# Reading a minibinder's interface with a PIN domain

The surface this binder covers, on a PIN domain-containing protein from Bacteroidota, runs across neighbouring helices and along a strand to an exposed tyrosine. It mixes hydrophobic side chains with acidic and polar ones. The binder has 64 residues and three helices. All structures and binding changes here come from computer modelling, and none is measured.

Target sequence: MRFVFDANILMAILIGGRAFHKVILASLDVLTPDFALTELDKYSELIVEKSKLDWPAHRQYAHFIFSKLTVTPRYLVESENVEKAARLIADIDPKDISYLALAIQTDAILITRDKPIVEAARRRGFRRILLYDEFLRLYS

Starting binder: MEEIEDLLELFLNFFKGSKEAKNFKKYFKAWLNNPKASEEDFLEYLKIYFKFMKKFFMGEDDEQ

Each mutant is compared with the working design, the best so far. Target residues are marked as such, and all others are the binder's.

## The far end of helix 3

Do F52M, F57A and M58L, all in helix 3, weaken or strengthen binding? They are predicted to strengthen it, and this mutant becomes the working design. M52 keeps the ring's contacts with target L37, L40, D41 and F66. A57 trades target F66 for H63 while keeping A62, and F56 now reaches target F66. Position 58 still just grazes target R59. Removing two rigid rings may ease crowding, though no edit is tested alone.

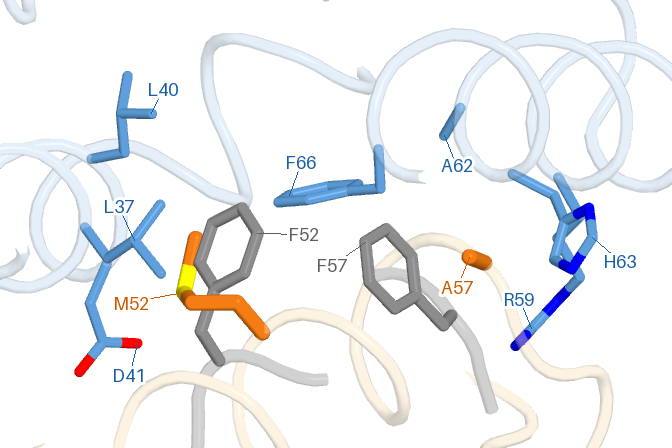
F52M and F57A near target L37, L40, A62 and F66, with old side chains gray, new ones orange and target residues blue. Each close-up shows one of several predicted models, with close polar atoms joined by dashes; the text follows the consensus of the predictions, so the two can differ.

Could K19F in helix 2, with Y45M, K55A and F56M in helix 3, weaken the interaction? Yes, probably severely, and the model cannot place this mutant with confidence. The edits remove side chains that hydrogen-bond to the target: K19 to K68 and T70, Y45 to V71, and K55 to S44. K55's salt bridge to target D41 also goes. Nonpolar replacements cannot supply these bonds, which may explain the drop.

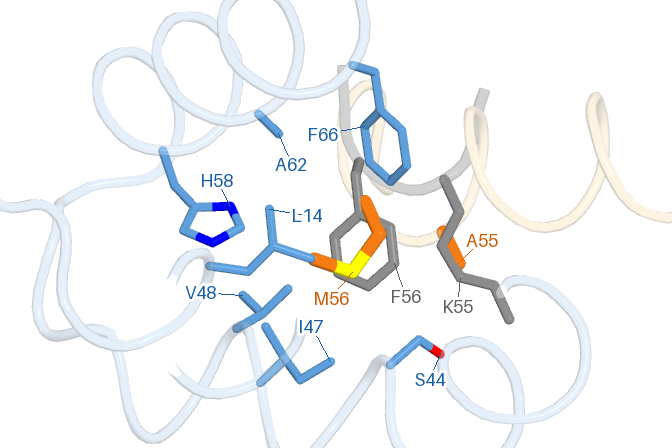
F56M and K55A near target S44, I47, V48 and F66.

Hypothetically, would Y27L in helix 2, F56L in helix 3, and G59W and E63Q in the tail make binding worse or better? Far worse, by prediction, with no reliable bound structure. Y27 lies against target P73 and L76, and F56 against target S44, I47, V48 and F66. Leucine offers less surface at both sites, while tryptophan stiffens and enlarges a flexible spot near target R59. Any of these could contribute.

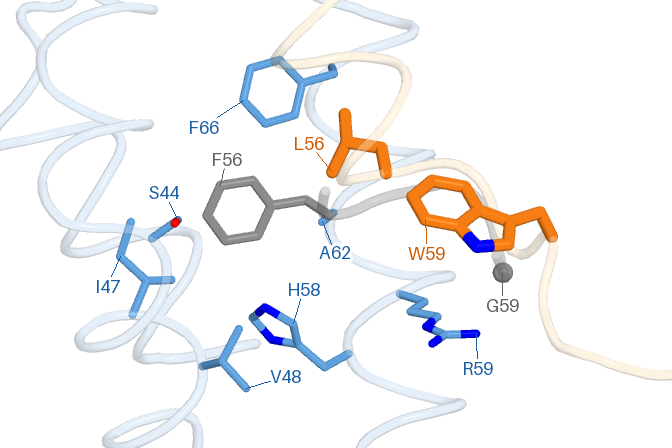
F56L and G59W near target I47, V48, R59 and F66.

## Helix 3 across the target's strand and helices

Do F28Y in helix 2, N34Q in the following loop and Y45I in helix 3 weaken or strengthen binding? The model says they weaken it. I45 still meets target D34, V71 and P73, but loses T72 and, having no hydroxyl, the bond to V71's backbone. Q34 drops a hydrogen bond to the backbone of target Y75, while position 28 stays peripheral. The lost backbone bonds are a plausible cost.

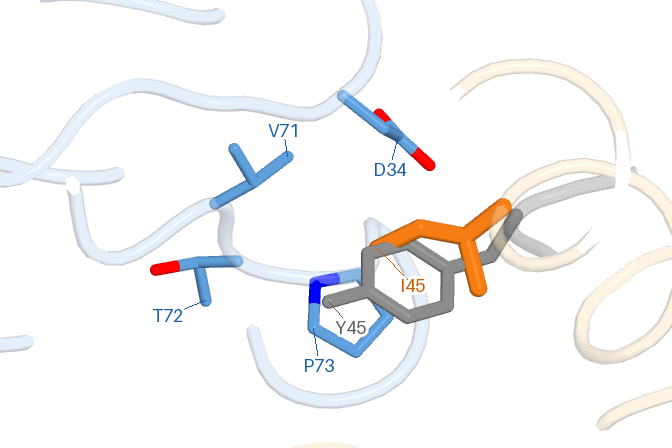
Y45I near target D34, V71, T72 and P73.

Could L7I in helix 1, with M52F, M53A and K55R in helix 3, weaken the interaction? Yes, they likely do. Position 7 stays off the interface. F52 loses target D41, and both positions 53 and 56 lose target F66. R55 keeps target S44 but forms no salt bridge to target D41. Thinner coverage of target F66 may matter here.

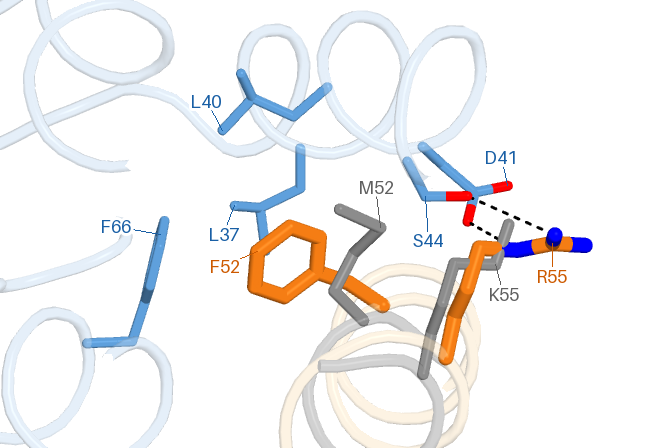
M52F and K55R near target L37, L40, D41, S44 and F66.

Would N23D in helix 2, F56L, and the tail edits D62Y and E63Q make binding worse or better? Neither, in the prediction, so the working design stays. L56 gives up target V48 but holds S44, I47 and F66, while the other edited positions make little or no contact. Leucine seems an adequate hydrophobic substitute here, so F56L alone is unlikely to explain the earlier drop.

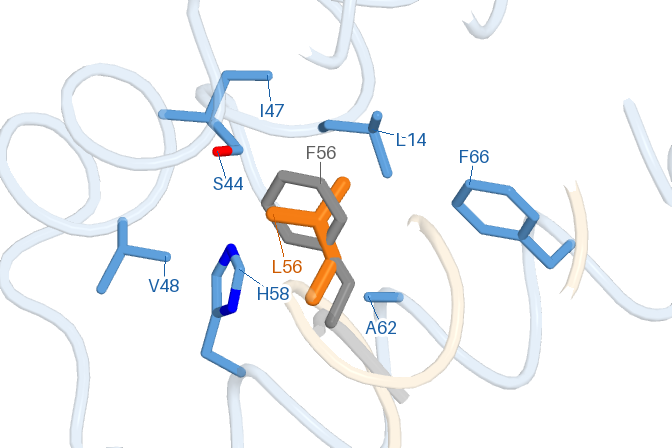
F56L near target S44, I47, V48 and F66.

Do D41E, Y45F, M53A and K55R, all in helix 3, weaken or strengthen binding? They are expected to weaken it greatly, and the bound arrangement becomes uncertain. Y45F keeps the ring but removes the hydroxyl that bonds to target V71. D41E lengthens a side chain beside target R74, and M53A shortens one resting on target F66. The hydroxyl is a suspect, but its effect is not isolated.

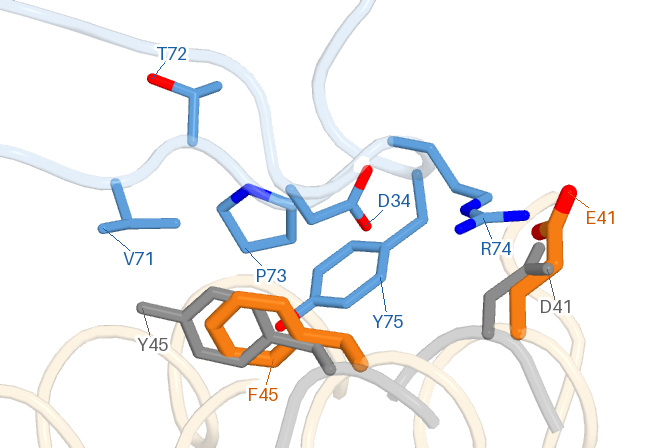
Y45F and D41E near target V71, P73, R74 and Y75.

Could D41E and F56M in helix 3, with E63V in the tail, weaken the interaction? Yes, that is the prediction. E41 lies against target Y75 instead of R74, M56 loses target V48, and position 63 remains free. Y45 also parts from target D34, and K55 sits less closely on target S44. Since L56 loses target V48 without apparent harm, that loss is an incomplete explanation.

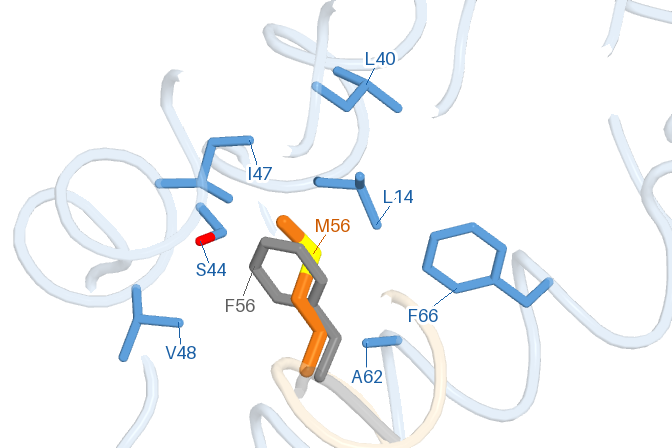
F56M near target S44, I47, V48 and F66.

Would D41Y, K51R and F56L in helix 3 make binding worse or better? Much worse, according to the model, which finds no dependable placement. D41Y puts a large ring beside target R74, and K51R reshapes the salt-bridge partner of target D41 while keeping its charge. F56L appears tolerated elsewhere, so suspicion falls on the other edits or the combination.

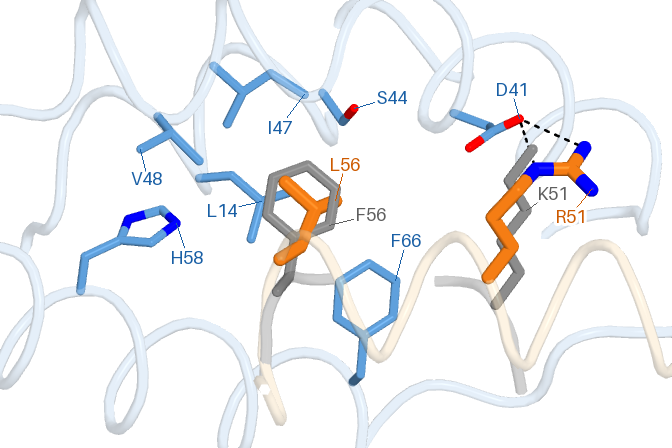
F56L and K51R near target D41, S44, I47 and F66.

Do N23D and W31F in helix 2, with M52F and L58M in helix 3, weaken or strengthen binding? Predicted binding weakens. F31 still meets target Y75, and positions 23 and 58 lose only faint contacts. F52 touches the same residues as methionine, but F56 loses target F66 and gains W55. That F66 contact also disappears in the earlier M52F mutant, suggesting that a ring at 52 disturbs its neighbour.

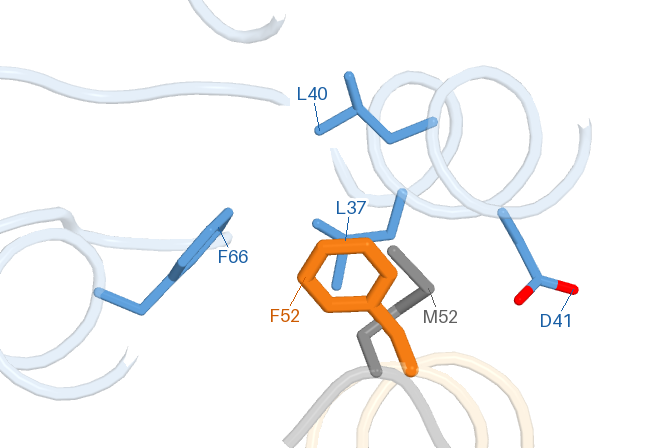
M52F near target L37, L40, D41 and F66.

Could I48Y and F56W in helix 3, with D61E in the tail, weaken the interaction? Very likely, and by a lot, although no trustworthy complex emerges. I48 fits against target L37 and T38, and F56 lies among target I47, V48 and F66. Larger rings may overfill these sites. D61 only brushes target R59, and glutamate preserves its charge.

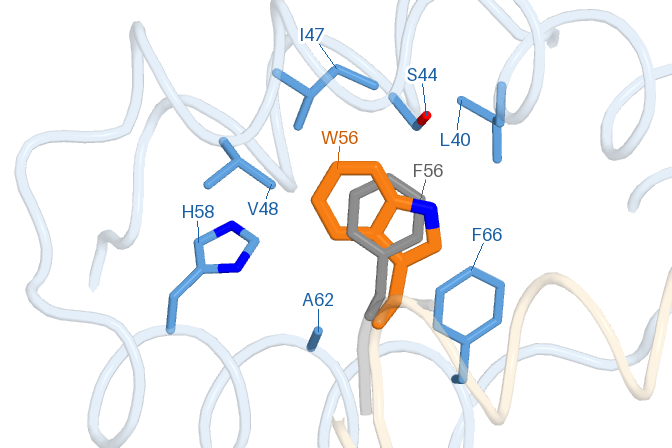
F56W near target S44, I47, V48 and F66.

## Around target H63, F66 and S67

Would E20D in helix 2, with K51Q and K54Y in helix 3, make binding worse or better? Neither, as modelled, and nothing is carried forward. Position 20 still only skims target F66 and S67, and Y54 makes no lasting contact. Neutral Q51 gives up the salt bridge to target D41, and K55 loses target S44. These polar contacts appear dispensable in this setting.

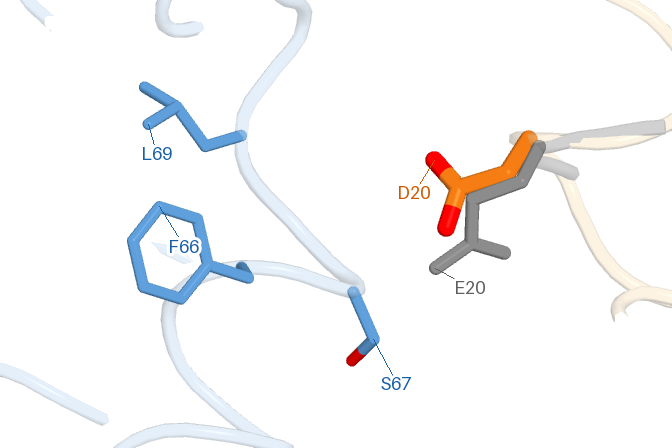
E20D near target F66, S67 and L69.

Do E20Q and W31F in helix 2, with M53S and A57Q in helix 3, weaken or strengthen binding? Neither; the prediction holds steady, and the working design stays. Q20 bonds to the backbone of target F66 and meets S67, while F31 keeps target Y75. Q57 moves from target A62 and H63 to W55 and R59. S53 loses target F66, and M52 loses target L40 and D41. Gains and losses may cancel.

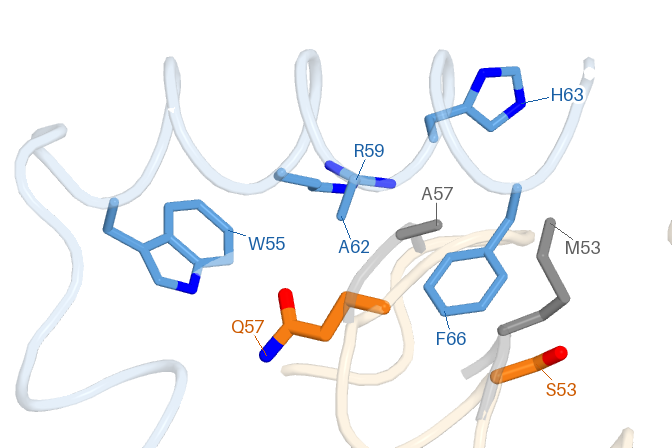
A57Q and M53S near target W55, R59, A62, H63 and F66.

Could F14I in helix 1, E20A in helix 2, and K55R and A57V in helix 3 weaken the interaction? Unlikely; they are predicted to strengthen it greatly, and this mutant becomes the working design. Formerly faint or absent contacts firm up: I14's backbone bonds to target H63, A20 bonds backbone to backbone with target S67, and F15 settles against target H63, F66 and S67.

V57 keeps target A62 and H63, while R55 lies along target S44 and E45 without lysine's salt bridge. Smaller side chains at 14 and 20 may let the binder sit closer. K55R also occurs in poorer mutants, and no edit can take sole credit.

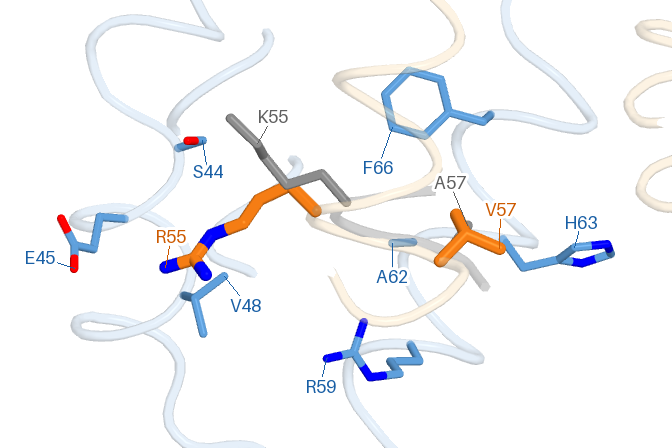
K55R and A57V near target S44, E45, A62 and H63.

Would Y45L, M52T, M53R and F56Y in helix 3 make binding worse or better? Far worse, the model predicts. L45 retains only target P73, losing D34 and V71, and R53 leaves target F66. T52 and Y56 add hydrogen bonds to the backbones of target L37 and L40 respectively, but I14 loses target H63. Polar groups in this hydrophobic patch may not repay the cost of shedding water.

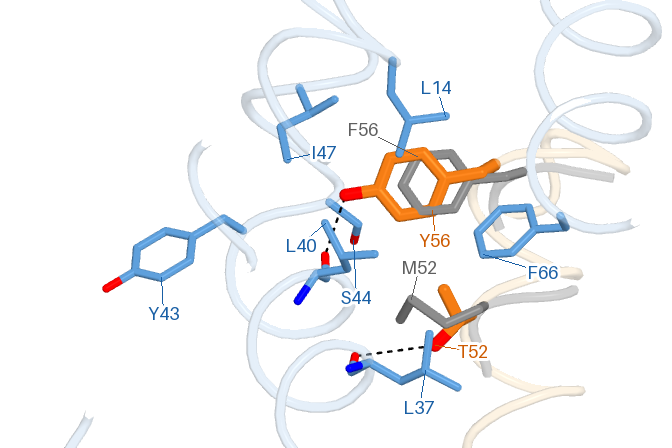
F56Y and M52T near target L14, L37, L40, I47 and F66.

Do A20Y in helix 2, Y49F and R55F in helix 3, and G59T in the tail weaken or strengthen binding? They should weaken it, by the model's estimate. Y20 adds target F66, F55 adds target V48 and W55, and T59 meets target R59. Yet F49 loses target F66, I14 loses target H63, and F15 loses both. Bulk at 20 may push helix 1 away despite the added contacts.

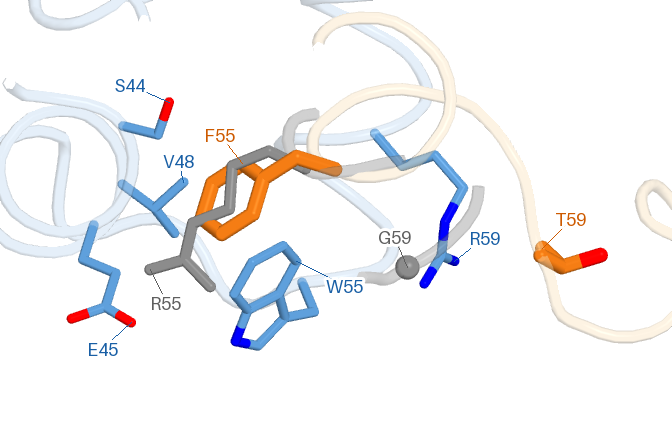
R55F and G59T near target S44, E45, V48, W55 and R59.

## The target's Y75 end and the central patch

Could F15S in helix 1, Y27L in helix 2, and F42W and M53H in helix 3 weaken the interaction? Yes, probably sharply, with the binder's position left in doubt. F15S and M53H put polar groups where hydrophobic ones cover target F66. Y27L removes the ring against target P73 and L76, and F42W enlarges one beside target Y75. Disturbing both regions may be too much.

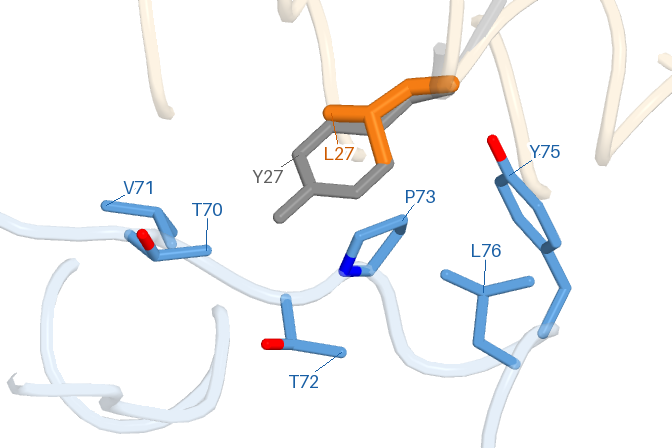
Y27L near target P73, Y75 and L76.

Would A30V in helix 2, N34D in the loop, and D41N and Y49M in helix 3 make binding worse or better? Worse, in the model. M49 keeps target L37 and V71 but loses F66, as F49 does, suggesting that tyrosine's reach helps. V30 remains marginal and N41 keeps target Y75, while D34 and A37 drift off it. A new salt bridge from E44 to target R74 apparently cannot compensate.

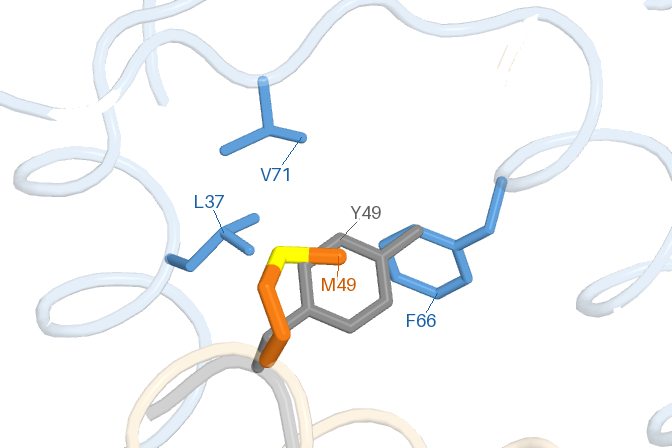
Y49M near target L37, F66 and V71.

Do A37W in the loop, M52F and K54F in helix 3, and E60W in the tail weaken or strengthen binding? They are predicted to weaken it greatly. W37 adds target L76 and a bond to Y75's backbone, F52 keeps methionine's partners, and F54 and W60 make no steady contact. I14 loses target H63, F15 loses target F66, and K19 loses its bond to target K68. A shifted fit is plausible, but the contacts do not fully explain so large a drop.

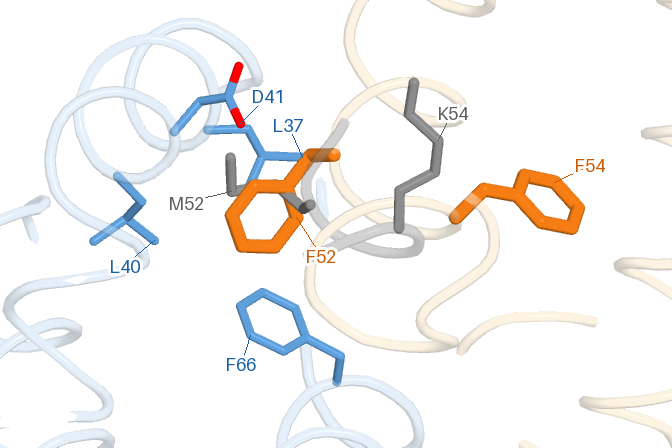
M52F and K54F near target L37, L40, D41 and F66.

## What this target wants

The best design overall carries F14I, E20A, F52M, K55R, F57V and M58L. It is predicted to bind far better than the start, with a confidently modelled interface.

Final binder: MEEIEDLLELFLNIFKGSKAAKNFKKYFKAWLNNPKASEEDFLEYLKIYFKMMKRFVLGEDDEQ

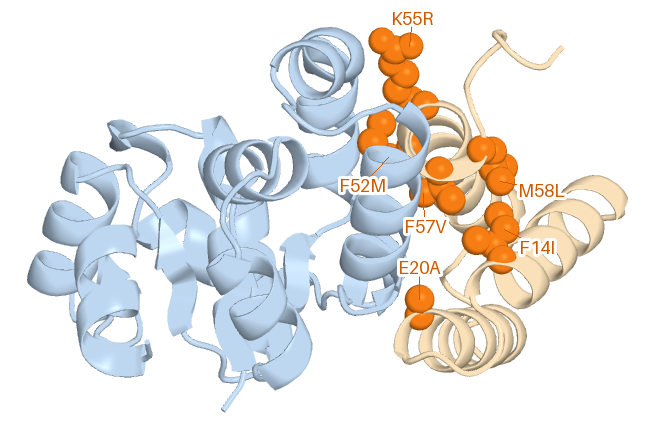
The final complex, with the target pale blue, the binder pale orange and side chains that differ from the start as orange spheres.

Because edits come in groups, these preferences are inferences. The predictions favor hydrophobic coverage of target F66 and its surroundings, supplied by F15, Y49, M52, M53 and F56. Flexible methionine suits 52, phenylalanine suits 56 with leucine apparently tolerated, and compact valine suits 57.

They also favor keeping tyrosines. Y45 bonds to the backbone of target V71, Y49 spans target L37, V71 and F66, and Y27 covers target P73 and L76, with W31 and F42 nearby against target Y75. Every mutant replacing one of these tyrosines fares worse. Modest side chains at 14 and 20 accompany backbone hydrogen bonds to target H63 and S67, while the salt bridges to target D41 seem negotiable.

The predictions argue against phenylalanine at 52, larger rings at 48 or 56, and adding bulk merely to gain contacts, especially when helix 1 loses its hold on target H63 and F66.